The target was the PhnA protein.

Target sequence: MAALQSFGKDLARRAKSKCELCERAGEKLRIFEVPPEQRDPDMGRCLLLCGRCYEQADEPRRFQPGEHWRVLAGMAWSEIPMVQVMAVRLLRRQQDTQAWAREALATLDLEEEMETLVTECV

Starting antibody Fv: VH: EVKLVESGGGLVQPGGSLSLSCAASGFKFLFAIMTWVRQPPGKALEWLALIKNKNKTETTEYSASVKGRFTISRDNSQSILYLQMNALRAEDSATYYCTRLDSRIPGLKYWGQGTTLTVSS VL: DIQMTQSPASLSVSVGETVTITCRATKNVDSLLAWYQQKQGRSPQLLVYAASKLVDGVPSRFSGSGSGTQFSLRINSLQSEDFGNYYCQHIFGKHYTFGGGTKLEIK

Structure prediction before any mutation:
Amino acid sequence: MAALQSFGKDLARRAKSKCELCERAGEKLRIFEVPPEQRDPDMGRCLLLCGRCYEQADEPRRFQPGEHWRVLAGMAWSEIPMVQVMAVRLLRRQQDTQAWAREALATLDLEEEMETLVTECV
Amino acid sequence: EVKLVESGGGLVQPGGSLSLSCAASGFKFLFAIMTWVRQPPGKALEWLALIKNKNKTETTEYSASVKGRFTISRDNSQSILYLQMNALRAEDSATYYCTRLDSRIPGLKYWGQGTTLTVSS
Amino acid sequence: DIQMTQSPASLSVSVGETVTITCRATKNVDSLLAWYQQKQGRSPQLLVYAASKLVDGVPSRFSGSGSGTQFSLRINSLQSEDFGNYYCQHIFGKHYTFGGGTKLEIK
């Protein structure tokens, strides 16, 4: 827990002080560890998320499919690996109910290594 | 270094057939989304077809203008992309480009130099 | 299918001017829009991807903006090497449709 807080400055710099999933600025941001949880804290496994994205990413039962997530069609192409992982996971949660999510996924071409990371935890 | 080299263009009579090839190197060809794009002289770019490997299944998509007449395929062992063109018409006269969609860049970053097809009596 | 409408079809402008080219999609393509430059006799070159991200090496006088169905490419302080044809393209879904192009000519 103390180690995660030590990442805050570097995460904010990487994220340009915006939510790393929906890109909303001007909101309080929280450090999100991308599942599965690592034994040792690793900044490369962390995202900086707004409250809305954090709660819906953290708890599948709280996830609300819909237009809020359309930004993920572009975020699934992120150069930041854990942004890409979470974007693809959240798009896949929506593919049965959201035609735009299926279409966004149809464009993607994930490397086998990245596919493994995406499917480690759903 | 990504490299794409098209070949096989030429002069063909209406109703004829021709196969284009694109030799590819510098990337993992099997996992790439490969496309064909054409440009008639003095006209706009037109996307024609793509081929991709999704969930270890090879899939293809075509524009309406060529569906049923053109077939995209590839030889993954030789890293060669193909376009078989049948029932050619005058409006198929164009420069044909082999292109690749990058895995991290949603756009066609890599283009060959093109090969020219002329369909004429 | 998603159609792309690009305007204007042509522009005649002087070096140093600022130009804006627009592209409209018939359906929401989110940010999956690219811009290309093509000089006569050459292959197209990708300038902008994801609506607003510049390819490495593209001068900062180029900028892209927009999302959803309306997009723009802006060229500030036009240089002589910027003349040529410009195309937008979406890559959303199964097809990768281009706009009709914009010819940028020296006045």

All structures and outcomes here came from computing and comparing models, and none was measured.

The first variant changed heavy-chain asparagine 55 to glycine, and light-chain serine 31 to asparagine, glycine 93 to serine and lysine 94 to glycine (numbering each chain sequentially). Gly93 had hydrogen-bonded through its backbone to target Thr107, Ser31 had grazed target Gly74, and the others had no steady contact. The predicted effect on binding, against the starting design, was a reduction. No reliable pose emerged, so the cause stayed unclear.

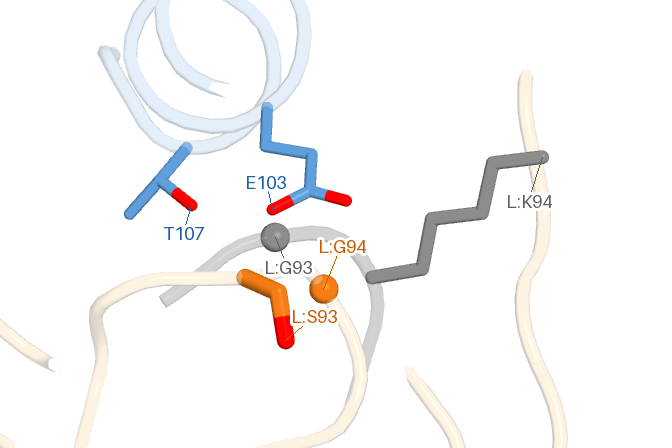
Light-chain glycine 93 to serine and lysine 94 to glycine, with old side chains gray, new ones orange, and target Glu103 and Thr107 blue. Here and below, any dashes link polar atoms that lie close in one sampled model; a bond that most other predictions lack is treated as absent in the text.

The next variant changed heavy-chain arginine 104 to threonine, and light-chain serine 31 to isoleucine and isoleucine 91 to tyrosine. Arg104 had hydrogen-bonded to target Ser78 and Gln84, while Ile91 lay against target Trp77 and Thr107. Compared with the current lead, it was computed to be far worse. It could not be placed confidently, though threonine was probably too short to replace arginine's bonds.

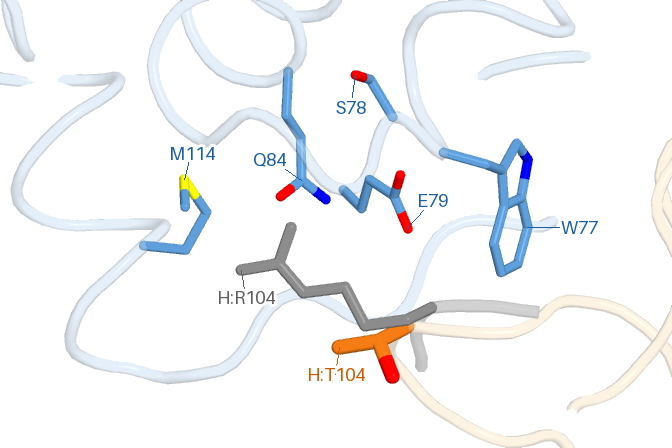
Heavy-chain arginine 104 to threonine, with target Ser78 and Gln84.

Heavy-chain isoleucine 105 to serine came with light-chain aspartate 30 to phenylalanine, serine 31 to threonine and phenylalanine 92 to leucine. Asp30 had formed a salt bridge with target Arg70, and Phe92 had rested on target Trp100, Glu103 and Ala104. Predicted binding decreased sharply. The pose was uncertain, but losing the aromatic ring at 92 may have contributed.

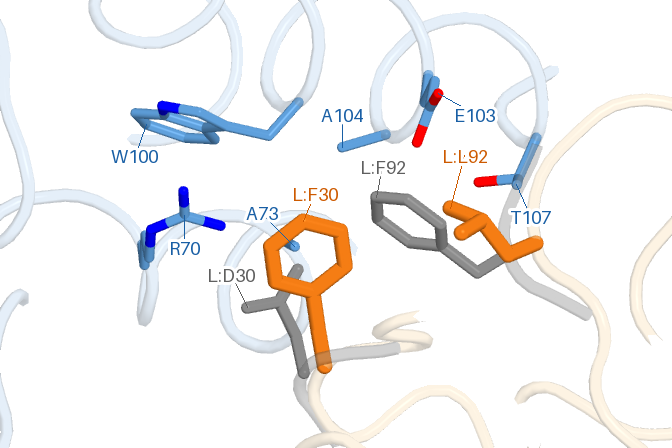
Light-chain phenylalanine 92 to leucine and aspartate 30 to phenylalanine, with target Arg70 and Trp100.

Light-chain glycine 93 to threonine was tried alone, at the residue whose backbone bonded to target Thr107. In silico, it looked like a downgrade. That bond disappeared, and light-chain Ile91 and Phe92 lost their packing on target Thr107 and Ala104, respectively. A branched side chain probably distorted a loop that needed glycine's small size or flexibility.

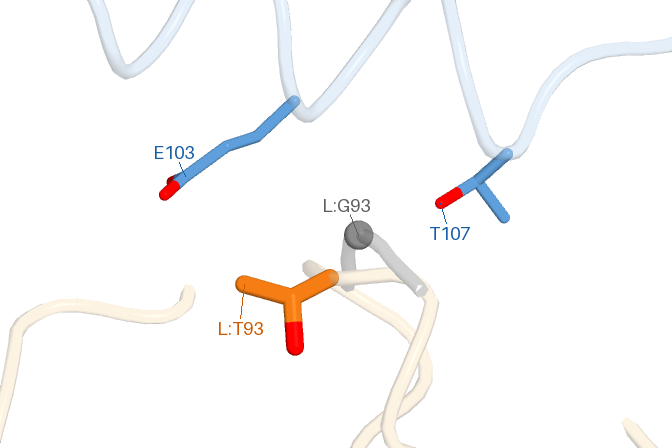
Light-chain glycine 93 to threonine, with target Glu103 and Thr107.

Heavy-chain serine 103 to lysine replaced a residue that only brushed target Trp77, Asp109 and Glu111. Swapped into the current lead, it boosted predicted binding and was kept. Lysine made a salt bridge with Asp109 and a hydrogen bond to its backbone, suggesting that a long, positive side chain suited this acidic loop.

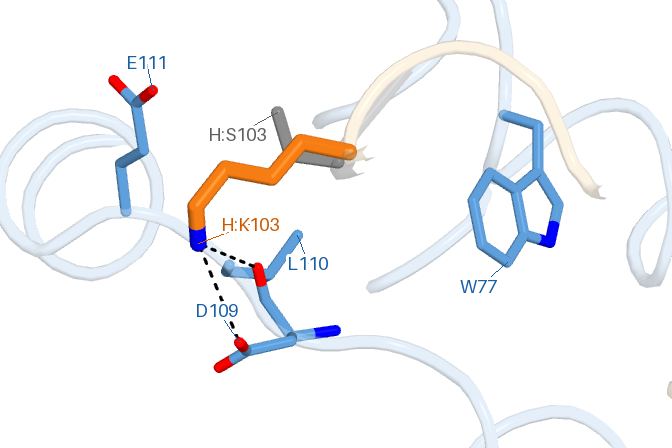
Heavy-chain serine 103 to lysine, with target Asp109 and Glu111.

Heavy-chain arginine 104 to proline was then combined with light-chain aspartate 30 to serine and phenylalanine 92 to glycine. The old residues had engaged the target at Gln84, Arg70 and the Trp100 helix, respectively. The modelled effect on binding was a large reduction. No dependable pose remained, plausibly because polar and aromatic anchors were removed together.

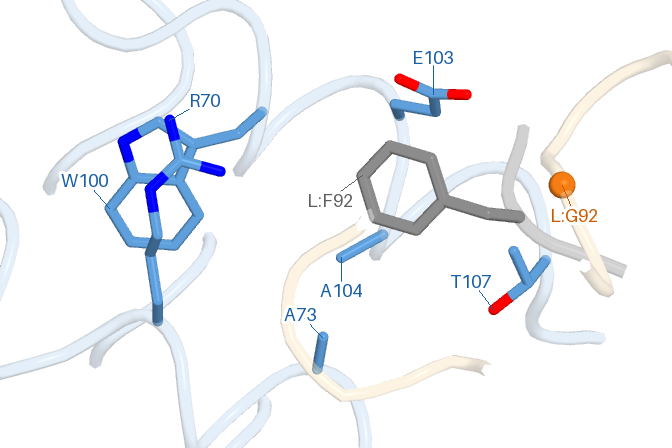
Light-chain phenylalanine 92 to glycine, with target Trp100, Glu103 and Ala104.

Another variant changed heavy-chain phenylalanine 31 to asparagine, aspartate 102 to phenylalanine and lysine 103 to isoleucine, plus light-chain tyrosine 96 to lysine. Lys103 had held target Asp109, while the others made only glancing contacts. Relative to the current lead, the prediction was far worse. Isoleucine could not supply the salt bridge, but without a trustworthy pose the blame could not be assigned.

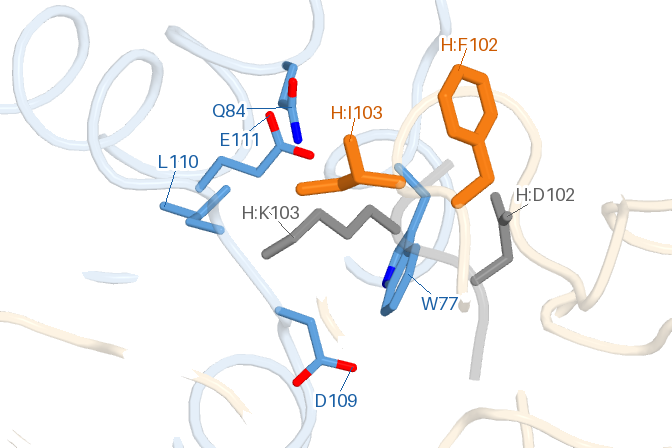
Heavy-chain lysine 103 to isoleucine and aspartate 102 to phenylalanine, with target Trp77 and Asp109.

Next came heavy-chain alanine 32 to tyrosine, lysine 56 to asparagine and arginine 104 to histidine. Ala32 had grazed target Asp109, Lys56 had no steady partner, and Arg104 had bonded to target Gln84. Computed binding increased, and this became the current lead. His104 hydrogen-bonded to the backbone of target Trp77 and Ser78 and lay against Ser78 and Glu79. Heavy-chain Asn56 and Asn53 both bonded to Asp109, which Tyr32 still only skimmed. Either set of new bonds could have explained the gain.

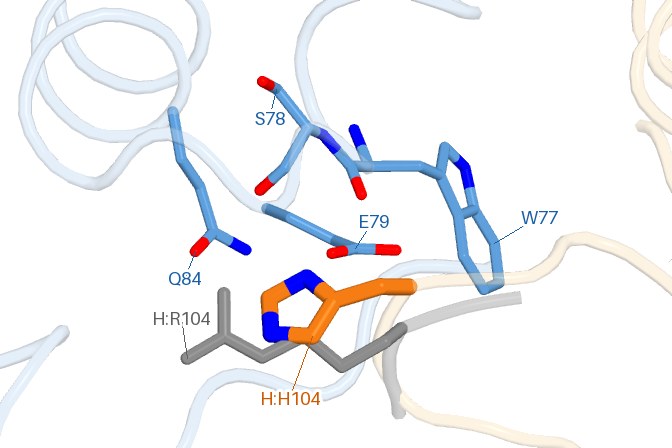
Heavy-chain arginine 104 to histidine, with target Trp77, Ser78 and Glu79.

Light-chain isoleucine 91 to phenylalanine altered a side chain seated on target Trp77 and Thr107. In the calculation it looked like a wash, and it was not kept. Phe91 retained the backbone bond to Thr107 but lost the packing, while light-chain Leu32 met Trp77, perhaps compensating.

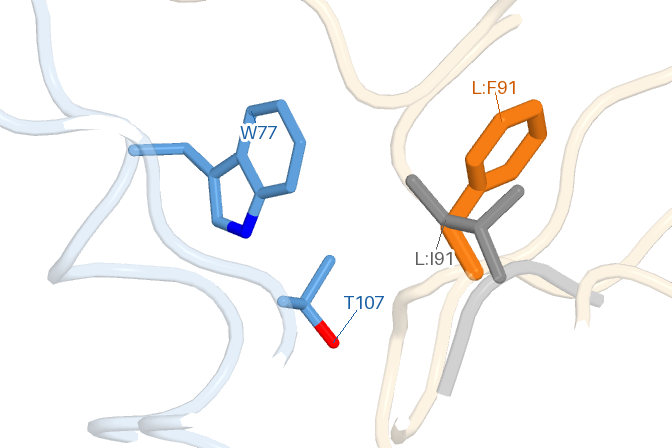
Light-chain isoleucine 91 to phenylalanine, with target Trp77 and Thr107.

Heavy-chain isoleucine 33 to leucine, lysine 103 to histidine and histidine 104 to arginine accompanied light-chain valine 55 to leucine. Ile33 and Lys103 had contacted target Asp109, His104 had held target Trp77 through Glu79, and Val55 had no steady contact. Put into the current lead, these changes left predicted binding about the same and were dropped. Leu33 added a backbone bond to Asp109, while His103 and Arg104 bonded to target Glu111 and Gln84, respectively. These gains may have balanced the lost salt bridge.

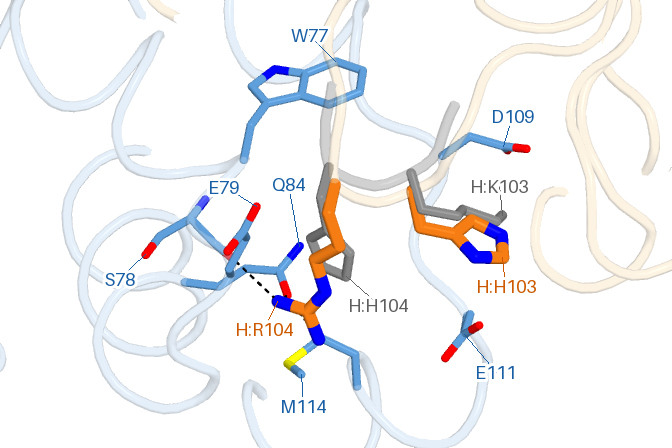
Heavy-chain histidine 104 to arginine and lysine 103 to histidine, with target Ser78, Gln84 and Glu111.

The following variant changed heavy-chain phenylalanine 31 to tyrosine and proline 106 to tyrosine, and light-chain aspartate 30 to lysine and lysine 94 to tyrosine. Pro106 had sat against target Trp77, and Asp30 had paired with target Arg70. Judged against the current lead, the expected effect was a large loss of binding. The pose was unresolved, but crowding at Trp77 and charge repulsion at Arg70 were both plausible.

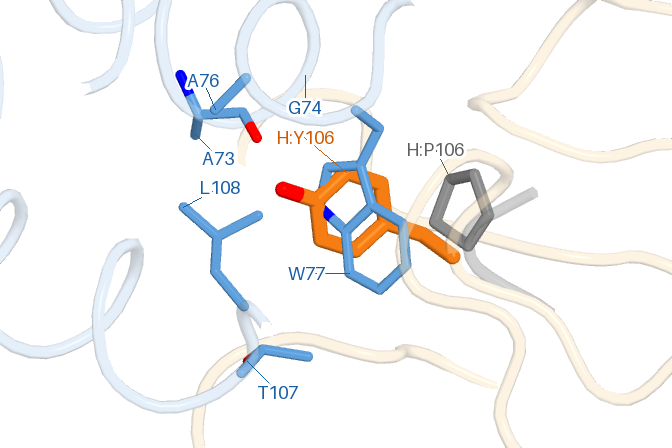
Heavy-chain proline 106 to tyrosine, laid onto the earlier design's pose, with target Ala73, Trp77 and Thr107.

Heavy-chain tyrosine 32 to alanine, lysine 103 to serine and histidine 104 to arginine restored three starting residues. Tyr32 had brushed target Asp109, Lys103 had engaged Asp109 and Glu111, and His104 had held target Trp77 through Glu79. The variant was modelled as far worse than the current lead. Ser103 made only faint contacts, and Arg104 kept just the bond to target Ser78. Heavy-chain Asn56, still present, apparently could not sustain the earlier gains alone.

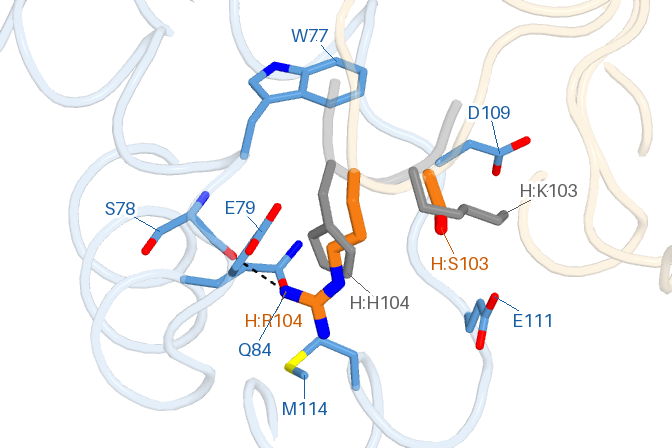
Heavy-chain histidine 104 to arginine and lysine 103 to serine, with target Ser78, Asp109 and Glu111.

Heavy-chain asparagine 55 to phenylalanine was joined by light-chain valine 29 to isoleucine and leucine 32 to valine. Asn55 had grazed target Leu110 and Glu112, Val29 had no steady partner, and Leu32 had rested on target Ala73. Predicted binding showed essentially no change, and the current lead stood. Phe55 settled against Glu112, Val32 kept Ala73, and heavy-chain Lys52 and Asn53 gained bonds to target Leu108 and Asp109. Losing the salt bridges from heavy-chain Lys103 and light-chain Asp30 may have cancelled this.

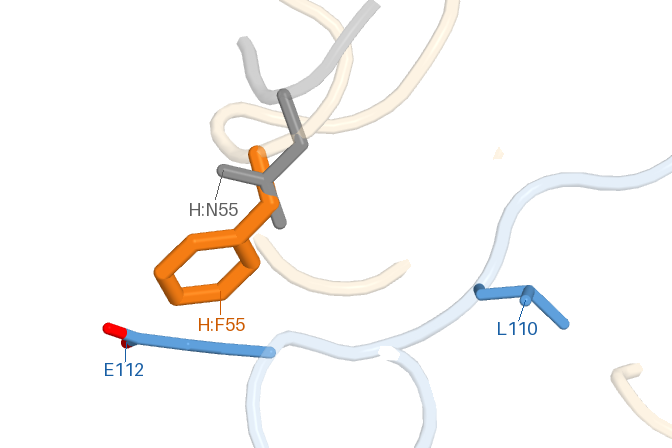
Heavy-chain asparagine 55 to phenylalanine, with target Leu110 and Glu112.

Light-chain lysine 94 to alanine shortened a residue that scarcely reached target Glu103. Checked computationally, it looked neutral, and lysine stayed. Ala94 only brushed target Ala106, and light-chain Lys27 formed a salt bridge with Glu103. The side chain at 94 seemed to matter little here.

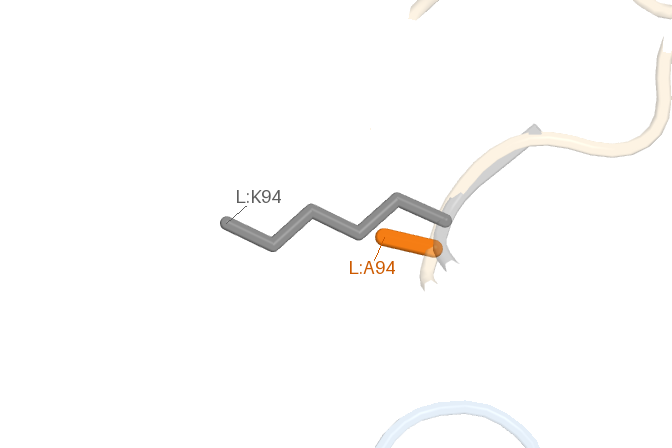
Light-chain lysine 94 to alanine, with no target residue close enough to draw.

Heavy-chain asparagine 55 to phenylalanine was then made alone, beside target Leu110 and Glu112. Introduced into the current lead, it did not appreciably alter predicted binding and was set aside. The ring again lay on Glu112 and the bonds from heavy-chain Lys52 and Asn53 reappeared, but heavy-chain Lys103 again lost its salt bridge, suggesting an even trade along the acidic loop.

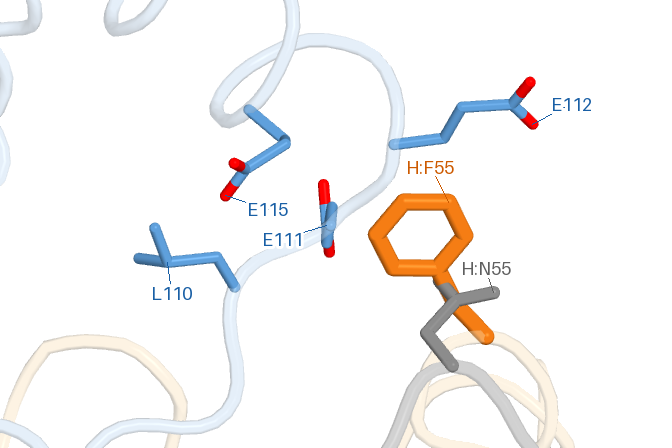
Heavy-chain asparagine 55 to phenylalanine, with target Leu110, Glu111 and Glu112.

Heavy-chain isoleucine 33 to leucine and asparagine 55 to phenylalanine were combined with light-chain aspartate 30 to alanine and leucine 32 to valine. On the target, Ile33 had touched Asp109, Asn55 had grazed Leu110 and Glu112, Asp30 had paired with Arg70, and Leu32 had met Ala73. Against the current lead, the prediction was better, and all four changes were kept. Leu33 added a backbone bond to Asp109, Phe55 rested on Glu112, and heavy-chain Lys52 and Asn53 gained their bonds to the loop. Val32 kept Ala73, while Ala30 gave up the salt bridge. A closer fit around Asp109 may have outweighed that loss, although no single change could be credited.

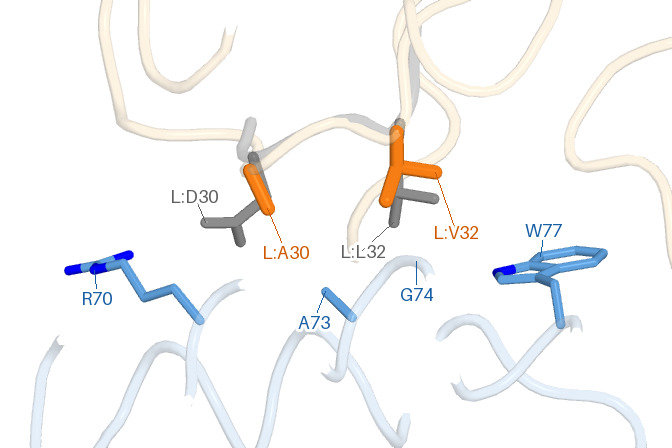
Light-chain leucine 32 to valine and aspartate 30 to alanine, with target Arg70 and Ala73.

That variant was the best overall, with a confidently modelled interface and far better predicted binding than the start. It carried heavy-chain Tyr32, Leu33, Phe55, Asn56, Lys103 and His104, and light-chain Ala30 and Val32.

Final design: VH: EVKLVESGGGLVQPGGSLSLSCAASGFKFLFYLMTWVRQPPGKALEWLALIKNKFNTETTEYSASVKGRFTISRDNSQSILYLQMNALRAEDSATYYCTRLDKHIPGLKYWGQGTTLTVSS VL: DIQMTQSPASLSVSVGETVTITCRATKNVASVLAWYQQKQGRSPQLLVYAASKLVDGVPSRFSGSGSGTQFSLRINSLQSEDFGNYYCQHIFGKHYTFGGGTKLEIK

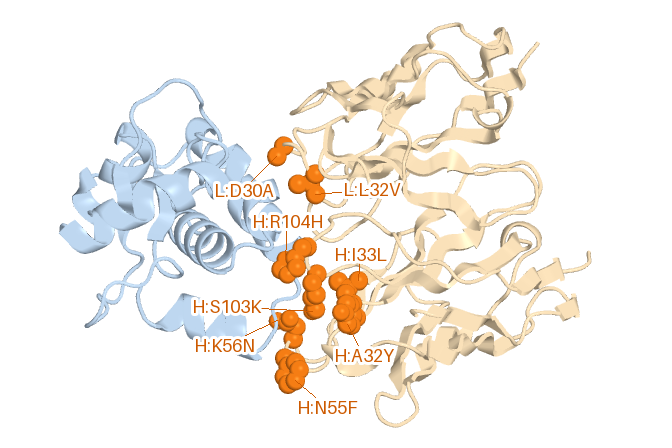
The whole final complex, with the target pale blue, the binder pale orange, and side chains that differ from the start as orange spheres.

Overall, the predictions favored a binder that surrounded the target's acidic Asp109 loop with hydrogen bonds, from heavy-chain Lys52, Asn53, Asn56 and the backbone of Leu33. Lysine at heavy-chain 103 was the only change shown to help alone, although in the final model it lay against target Glu111 without its earlier salt bridge. Heavy-chain 104 suited a sizeable hydrogen-bonding residue facing target Ser78, with histidine in the best design. Target Trp77 was covered by nonpolar heavy-chain Leu101 and Pro106 and light-chain Ile91, and the target's Trp100 helix by aromatic light-chain Phe92, with glycine beside it at 93.

The predictions argued against threonine at light-chain 93. Less certainly, since these changes came in groups, they also disfavored shrinking light-chain Phe92, enlarging heavy-chain Pro106, or putting threonine or proline at heavy-chain 104. The salt bridge to target Arg70 appeared dispensable, at least once the acidic loop was well held.